# Fitting a nanobody to head decoration protein D

The surface our nanobody covers is built from several strands, with loops and a short stretch of helix at the margins. It mixes aromatic and aliphatic side chains with serines, threonines and exposed backbone. It belongs to our target, bacteriophage lambda head decoration protein D, from Deinococcus.

Target sequence: MTNIVRSPRASVDTTSAQFAQQHAGKILGEDVAAGQPMELRPDGKLWRFAGTANSVFFGIAPRSGRTGQPMTAYGLSTQFRAADQTLTIGKTYFLSDTVGEISDTAGTKDANGSFFAVGTSDLIVTRSFGKVG

Starting nanobody: EVQLVESGGGLVQAGGSLRLSCAASGSVFDILMMGWYRQAPGKQRVVVASIFSGGTANYSNSVKGRFTISRDNAKNTVYLQMNSLKPEDTAVYYCWLLLETRTTYWGQGTQVTVSS

Here is the predicted structure of the unmutated complex.
Amino acid sequence: MTNIVRSPRASVDTTSAQFAQQHAGKILGEDVAAGQPMELRPDGKLWRFAGTANSVFFGIAPRSGRTGQPMTAYGLSTQFRAADQTLTIGKTYFLSDTVGEISDTAGTKDANGSFFAVGTSDLIVTRSFGKVG
Amino acid sequence: EVQLVESGGGLVQAGGSLRLSCAASGSVFDILMMGWYRQAPGKQRVVVASIFSGGTANYSNSVKGRFTISRDNAKNTVYLQMNSLKPEDTAVYYCWLLLETRTTYWGQGTQVTVSS
């Protein structure tokens, strides 16, 4: 399992975002960086994705944020600049077993895949908000 | 098993238009996304357009504004309307399909040649 190198300029494509799954009004439970996958935990807050018991995948962060700040989550069909490396176009990418990371290989937290590479730096989210396994 | 059949390729003058079609057949259930990629001789494949089952489309910057992807869910068919074609658009165009299971299928491709 190899985590992709997250882009320091991670960003959401605003054209795809206008029709993508999104949810405003959740509060961050920890600091997150732009482009990191998130989960909603039973405390009602957004955390970096870790596969925590009773949590659900809740999209990617469109920007960096600090604990206590509101964050809009972007989910299914969102295209975003994800990587500071060359992705394999046409390949499925996965929520990583490493907290807040995206992997090129299935792990224990995401066996089926959650992202699809459409550019050398770009992923599309291919999973709705919800349980990953 | 799923099979993809592309059609609509050919030779066209620069500035012209073509419409590609790709029909999916077989055990086609729970399609997540369909799309087109192209590969020119000696180049890497490039995804040019994709469309989710709900209708959301994404495009590469090189084709945005000139190409339009659409789909007919009843026929499991995806289309690529290619306008204002340039010699740089010359490539083999491949249809692809992604199921909810993340199984991916690829077509055999159709040649598009744009002459100056």

Residues are numbered sequentially along each chain, without an antibody numbering scheme. Each trial alters the best design so far, the incumbent, and is judged against it. All structures and outcomes here are computed predictions, untested by experiment.

## 1. Arginine 102 to leucine

Is the arginine 102 to leucine variant predicted to be the better binder? No, it is predicted to be far worse.

Arg102, in the nanobody's CDR3 loop, rests against the target's Thr92 and Thr126. It hydrogen-bonds to the Thr126 side chain and to the target backbone at Gly113 and Thr126. Leucine removes a positive charge near the target's Arg127, which might seem helpful, but its side chain cannot make those bonds. The variant has no reliable pose, and the starting design stays.

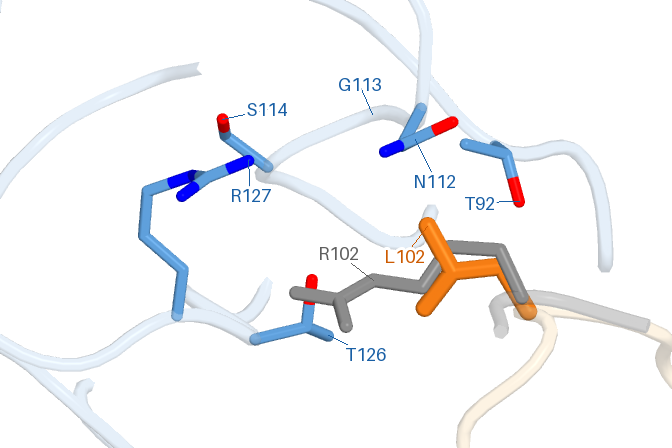
Arginine 102 to leucine, with the old side chain gray, the new one orange, and target residues including Thr92, Gly113, Thr126 and Arg127 blue. Throughout, dashed lines are the polar contacts of just the one model drawn; the discussion ignores those that don't recur across predictions.

## 2. Arginine 102 to tyrosine

After swapping arginine 102 to tyrosine, does the nanobody bind more or less avidly? Far less avidly, the prediction says.

Tyrosine offers a hydroxyl, but on a rigid ring. That is probably a poor substitute for a flexible arginine reaching the target backbone at Gly113 and Thr126, though the variant's placement is too uncertain to tell.

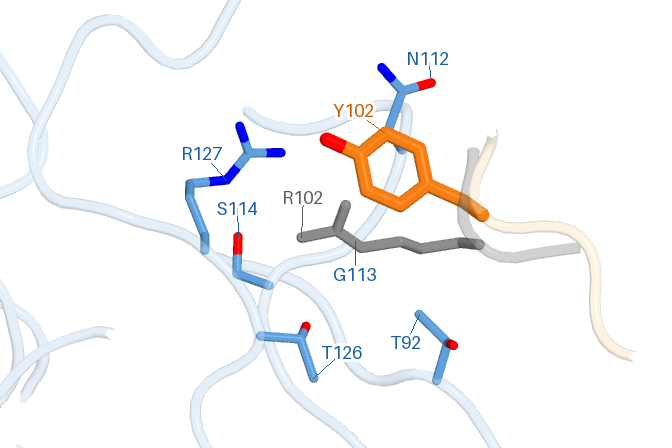
Arginine 102 to tyrosine, overlaid on the incumbent's pose near the target's Thr92, Gly113 and Thr126.

## 3. Threonine 104 to alanine

How is the thermodynamic favourability of binding affected by swapping threonine 104 to alanine? It is predicted to fall steeply.

Thr104, also in CDR3, only grazes the target's Phe116. Yet removing its hydroxyl and methyl leaves no dependable pose. Its contact with the target does not explain so large a loss.

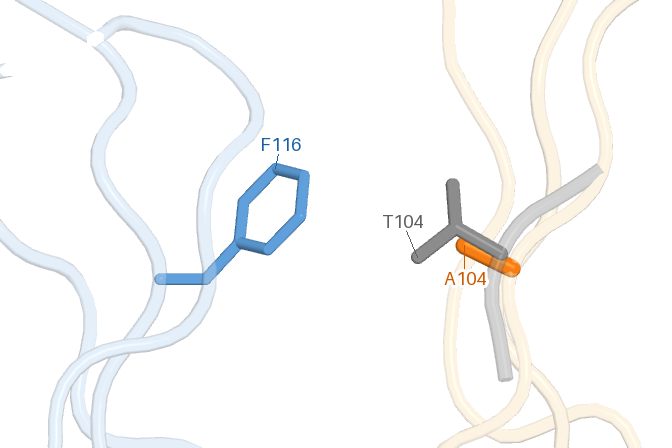
Threonine 104 to alanine, overlaid on the incumbent's pose beside the target's Phe116.

## 4. Phenylalanine 52 to tryptophan

Is the phenylalanine 52 to tryptophan variant expected to bind better? No, it is expected to bind much worse.

In CDR2, Phe52 nestles against the target's Leu76, Ser77 and Ile124, a largely nonpolar patch suited to a phenyl ring. Tryptophan is still aromatic, but its larger outline may not fit. No trustworthy pose emerges to confirm this.

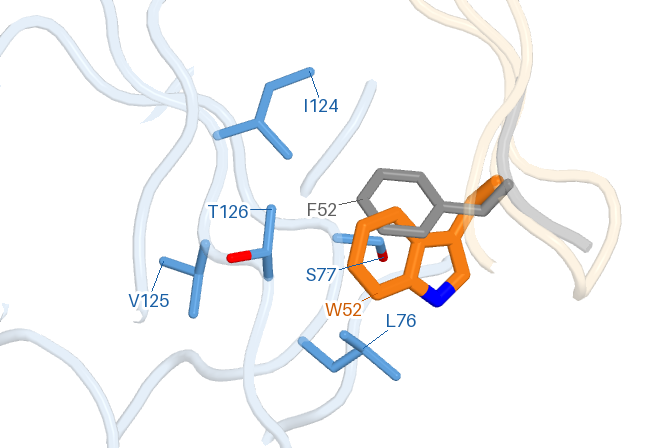
Phenylalanine 52 to tryptophan, overlaid on the incumbent's pose among the target's Leu76, Ser77 and Ile124.

## 5. Threonine 104 to valine

After swapping threonine 104 to valine, is binding more or less avid? Much less avid, as modelled.

Valine nearly preserves the shape that brushes the target's Phe116, yet the complex again becomes uncertain. Both alanine and valine lack threonine's hydroxyl, so perhaps that group helps hold CDR3 in shape. The interface contacts themselves offer no explanation.

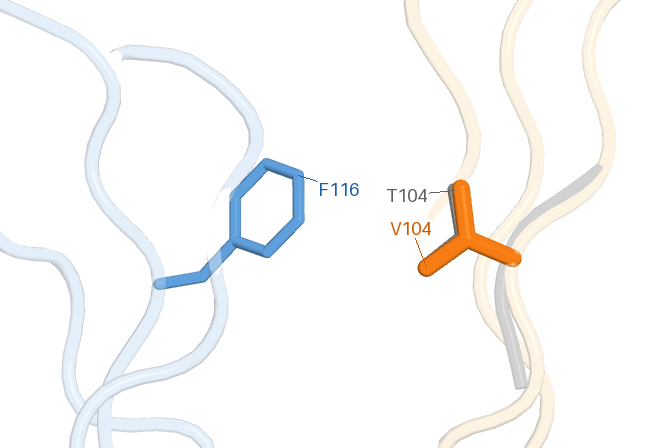
Threonine 104 to valine, superposed on the incumbent's pose beside the target's Phe116.

## 6. Methionine 33 to arginine

What does swapping methionine 33 to arginine do to the favourability of binding? It goes down sharply in the prediction.

Met33, in CDR1, lies against the target's Phe116 and Ile124. Arginine is also long and flexible, but it would bring a charge to hydrophobic partners that cannot compensate for lost water. That may be why no convincing complex forms.

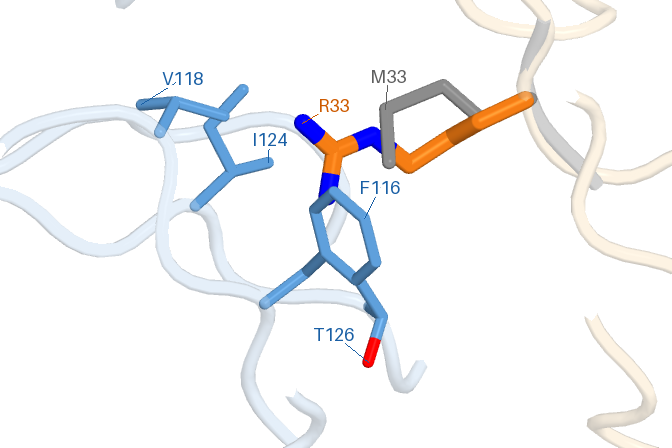
Methionine 33 to arginine, superposed on the incumbent's pose near the target's Phe116, Val118 and Ile124.

## 7. Leucine 32 to phenylalanine and threonine 56 to arginine

Is a variant combining leucine 32 to phenylalanine with threonine 56 to arginine predicted to be the better binder? No, it is predicted to be far worse.

Leu32 in CDR1 touches the target's Thr126, while Thr56 in CDR2 meets the target's Phe19 and Ser77. Both swaps add bulk, and arginine adds charge. Either could disturb the fit, and we cannot divide the blame.

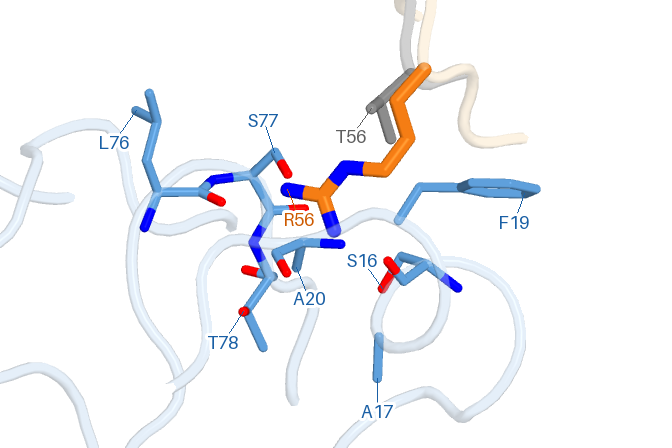
Threonine 56 to arginine, overlaid on the incumbent's pose near the target's Ser16, Phe19 and Ser77.

## 8. Leucine 32 to tyrosine

After swapping leucine 32 to tyrosine, does the nanobody hold the target more or less avidly? Far less avidly, by the calculation.

Leucine's contact with the target's Thr126 gives way to an unresolved binding arrangement. A long, rigid ring with a polar tip may be hard to accommodate against this target loop.

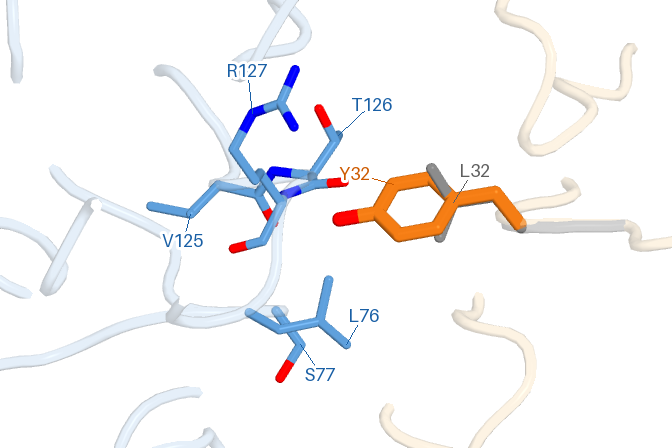
Leucine 32 to tyrosine, overlaid on the incumbent's pose near the target's Leu76, Thr126 and Arg127.

## 9. Phenylalanine 52 to valine and leucine 98 to phenylalanine

How does the favourability of binding respond to phenylalanine 52 to valine together with leucine 98 to phenylalanine? It is computed to drop a long way.

Valine could leave a gap where the nanobody's ring meets the target's Leu76, Ser77 and Ile124. In CDR3, enlarging Leu98 could crowd its partner, the target's Phe116. With paired swaps and no settled pose, both explanations remain open.

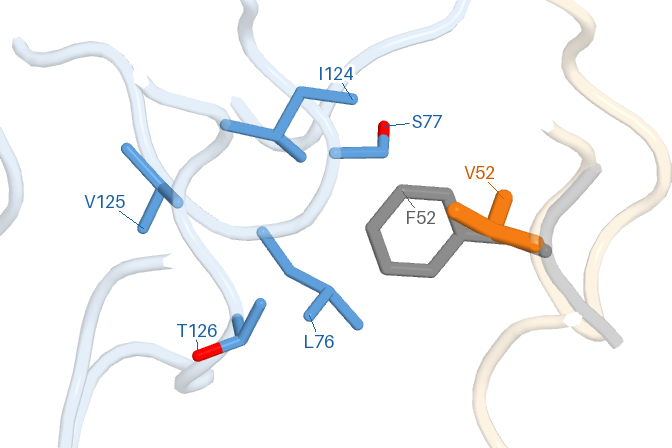
Phenylalanine 52 to valine, superposed on the incumbent's pose among the target's Leu76, Ser77 and Ile124.

## 10. Leucine 32 to isoleucine and arginine 102 to glycine

Are leucine 32 to isoleucine and arginine 102 to glycine together predicted to make a better binder? No, the prediction is much worse.

Isoleucine moves a branch closer to the nanobody's backbone, beside the target's Thr126. Glycine deletes the whole side chain that bonds to the target's Gly113 and Thr126. That looks like the harsher change, but this trial cannot separate them.

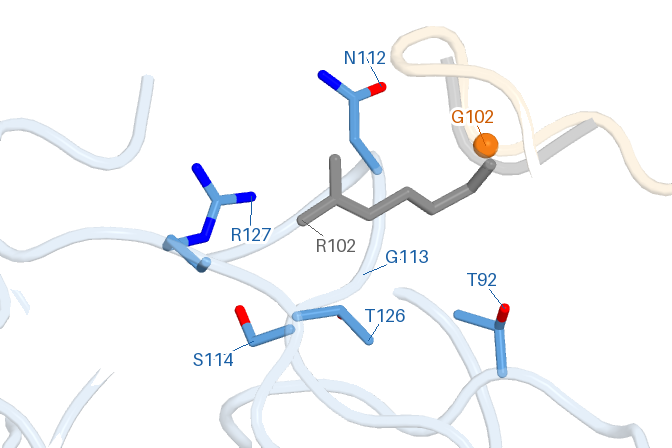
Arginine 102 to glycine from the paired swap, overlaid on the incumbent's pose near the target's Thr92, Gly113 and Thr126.

## 11. Arginine 102 to threonine

After swapping arginine 102 to threonine, should we expect more or less avid binding? Far less avid, according to the prediction.

Threonine can donate a hydrogen bond, but it is probably too short to reach the target backbone at Gly113 and Thr126. The variant finds no clear seat, so polarity alone seems insufficient.

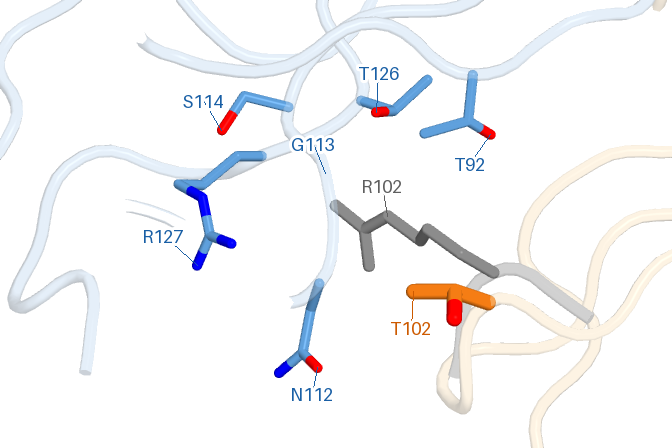
Arginine 102 to threonine, superposed on the incumbent's pose near the target's Thr92, Gly113 and Thr126.

## 12. Arginine 102 to glycine

How is the favourability of binding affected by arginine 102 to glycine on its own? It is predicted to plunge.

Glycine has no side chain to lay against the target's Thr92 or bond to its backbone, and it may also loosen CDR3. This swap alone suffices for a loss like that in trial 10, leaving the effect of isoleucine at nanobody position 32 unknown.

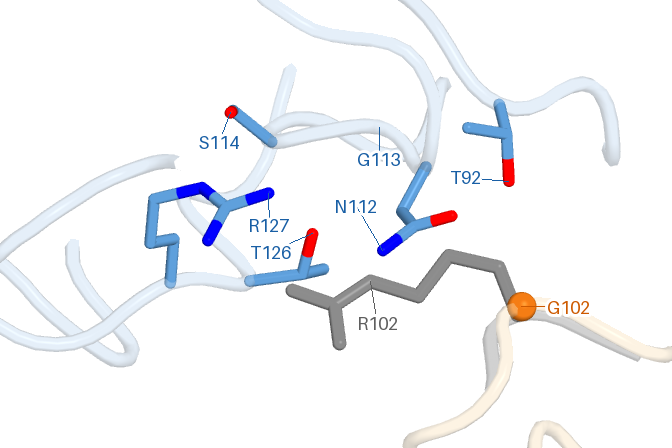
Arginine 102 to glycine alone, overlaid on the incumbent's pose near the target's Thr92, Gly113 and Thr126.

## 13. Asparagine 58 to histidine

Is the asparagine 58 to histidine variant predicted to be the better binder? Yes, it is predicted to be better.

Asn58, in CDR2, touches only the target's Ile124. Histidine keeps that contact, extends to the target's Ser16, Ser77 and Gln79, and hydrogen-bonds to the Ser77 backbone. Its flat, polar ring plausibly suits a spot where hydrophobic surface meets polar groups. The His58 design becomes the incumbent.

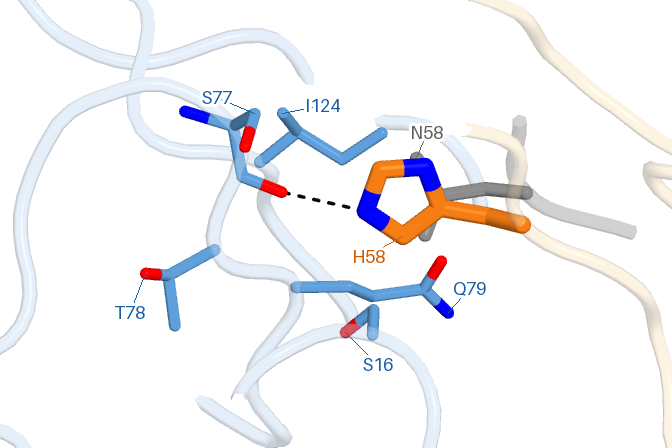
Asparagine 58 to histidine among the target's Ser16, Ser77, Gln79 and Ile124.

## 14. Leucine 32 to methionine

After swapping leucine 32 to methionine, does the nanobody bind more or less avidly? Apparently neither; predicted binding is about the same.

Methionine leans on the target's Thr126 just as leucine does. A flexible, nonpolar side chain of similar size seems acceptable here but finds no new partner. The incumbent keeps Leu32.

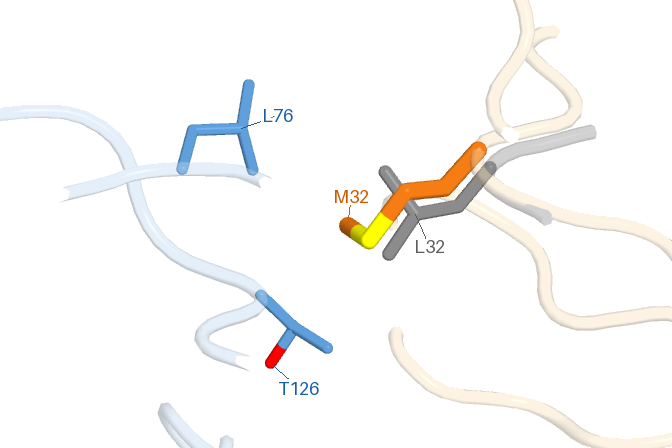
Leucine 32 to methionine beside the target's Leu76 and Thr126.

## 15. Threonine 56 to valine and tryptophan 96 to asparagine

What happens to the favourability of binding with threonine 56 to valine plus tryptophan 96 to asparagine? It is predicted to go up.

Val56 keeps threonine's contacts with the target's Phe19 and Ser77, offering the aromatic ring a more hydrophobic neighbour. In CDR3, Trp96 presses on the target's Phe116 and Val118, whereas Asn96 only skims Phe116. Meanwhile, the nanobody's framework Tyr37 gains contact with the target's Ile89 and Val118, and its His58 gains a hydrogen bond to the target's Ser16.

Removing the bulky tryptophan may let the framework settle closer, but neither swap can be credited alone. Both join His58 in the new incumbent.

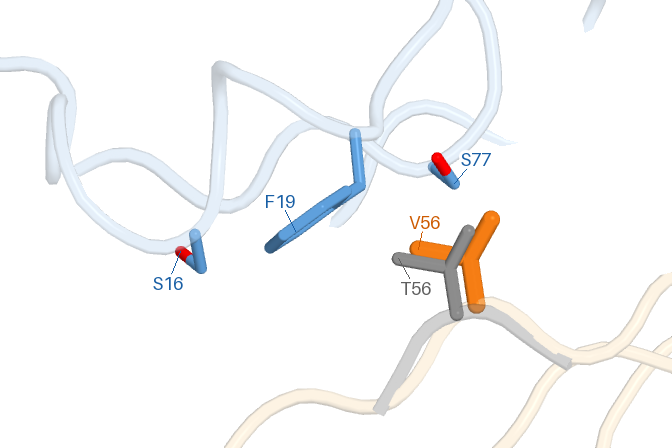
Threonine 56 to valine beside the target's Ser16, Phe19 and Ser77.

## 16. Leucine 32 to tyrosine in the current incumbent

With those swaps in place, does leucine 32 to tyrosine make binding more or less avid? Far less avid, the modelling suggests.

The nanobody's Leu32 still meets the target's Thr126, and tyrosine again leaves no credible pose. Since methionine is tolerated, the likely difficulty is the ring's bulk, rigidity or hydroxyl. Leucine stays.

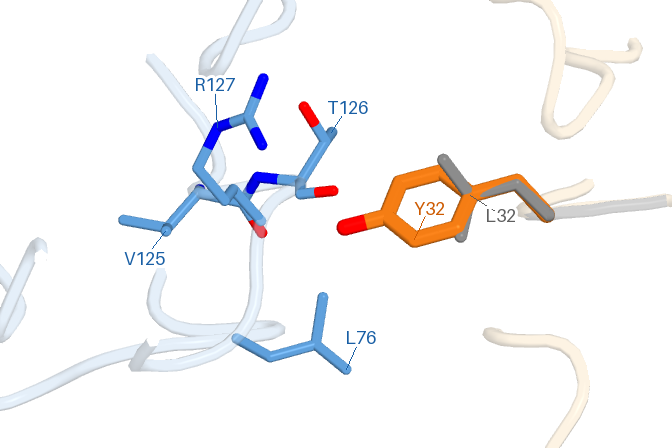
Leucine 32 to tyrosine, superposed on the incumbent's pose near the target's Leu76, Val125 and Thr126.

## 17. Serine 50 to glycine

After swapping serine 50 to glycine, does the nanobody bind more or less avidly? More avidly, as computed.

Ser50, in CDR2, hardly reaches the target's Ile124, and glycine makes no lasting contact. The changes lie elsewhere. The nanobody's Phe52 gains contact with the target's Thr126, while its Arg102 comes close to the target's similarly charged Arg127. Its His58 loses contact with the target's Gln79, along with the hydrogen bonds to Ser16 and the Ser77 backbone.

Glycine may give neighbouring side chains room to settle, but this mixed exchange does not clearly explain the gain. Gly50 is carried forward.

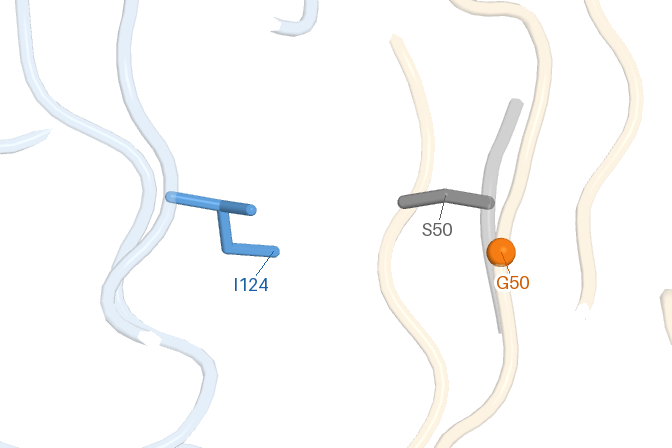
Serine 50 to glycine beside the target's Ile124.

## 18. Arginine 102 to glutamate

How is the thermodynamic favourability of binding affected by swapping arginine 102 to glutamate? It is predicted to fall drastically.

A negative charge might attract the target's Arg127. But glutamate cannot donate hydrogen bonds to the target backbone at Gly113 and Thr126, and it would repel carbonyl oxygens. No reliable pose results, suggesting that those bonds matter more than the nearby like charge. The incumbent stands.

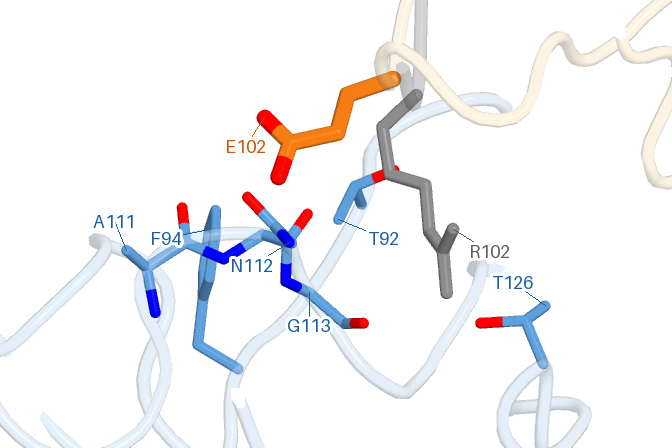
Arginine 102 to glutamate, overlaid on the incumbent's pose near the target's Thr92, Gly113 and Thr126.

## What this target wants from a binder

The best design comes from trial 17 and is predicted to be far better than the start. It carries serine 50 to glycine, threonine 56 to valine, asparagine 58 to histidine and tryptophan 96 to asparagine.

Final nanobody: EVQLVESGGGLVQAGGSLRLSCAASGSVFDILMMGWYRQAPGKQRVVVAGIFSGGVAHYSNSVKGRFTISRDNAKNTVYLQMNSLKPEDTAVYYCNLLLETRTTYWGQGTQVTVSS

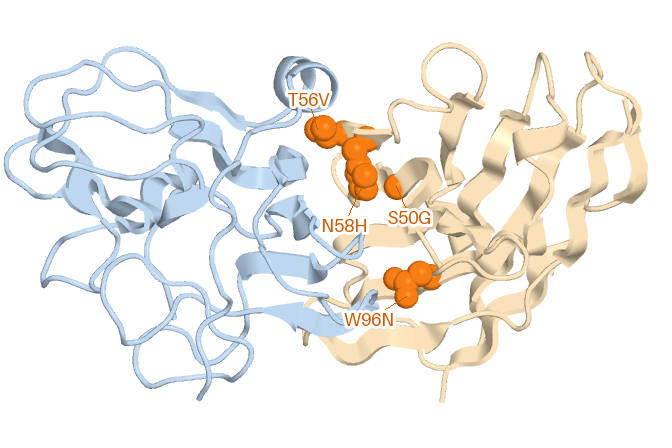
The final complex, with the target pale blue, the nanobody pale orange and side chains that differ from the start as orange spheres.

The final interface is confidently modelled, and the predictions favour hydrophobic side chains over the target's strands. The nanobody's Met33 and Leu98 cover the target's Phe116, while its Phe52 meets the target's Leu76, Ser77, Ile124 and Thr126. The framework also takes part. Its Tyr37 and Val47 touch the target's Val118, with Val47 adding a backbone-to-backbone hydrogen bond. Its Gln44 meets the target's Thr120, and its Lys64 forms a salt bridge with the target's Asp13.

Elsewhere on the nanobody, the predictions favour arginine at 102, apparently as a long hydrogen-bond donor to the target backbone, and threonine at 104, despite its faint contact. They accept leucine or methionine at 32. They prefer histidine at 58, which finally rests on the target's Ile124, glycine at 50, and valine at 56 paired with asparagine at 96.

They argue against tyrosine at 32, arginine at 33, tryptophan at 52 and losing the hydroxyl at 104. Most consistently, they argue against replacing Arg102, even with a positive target residue close by.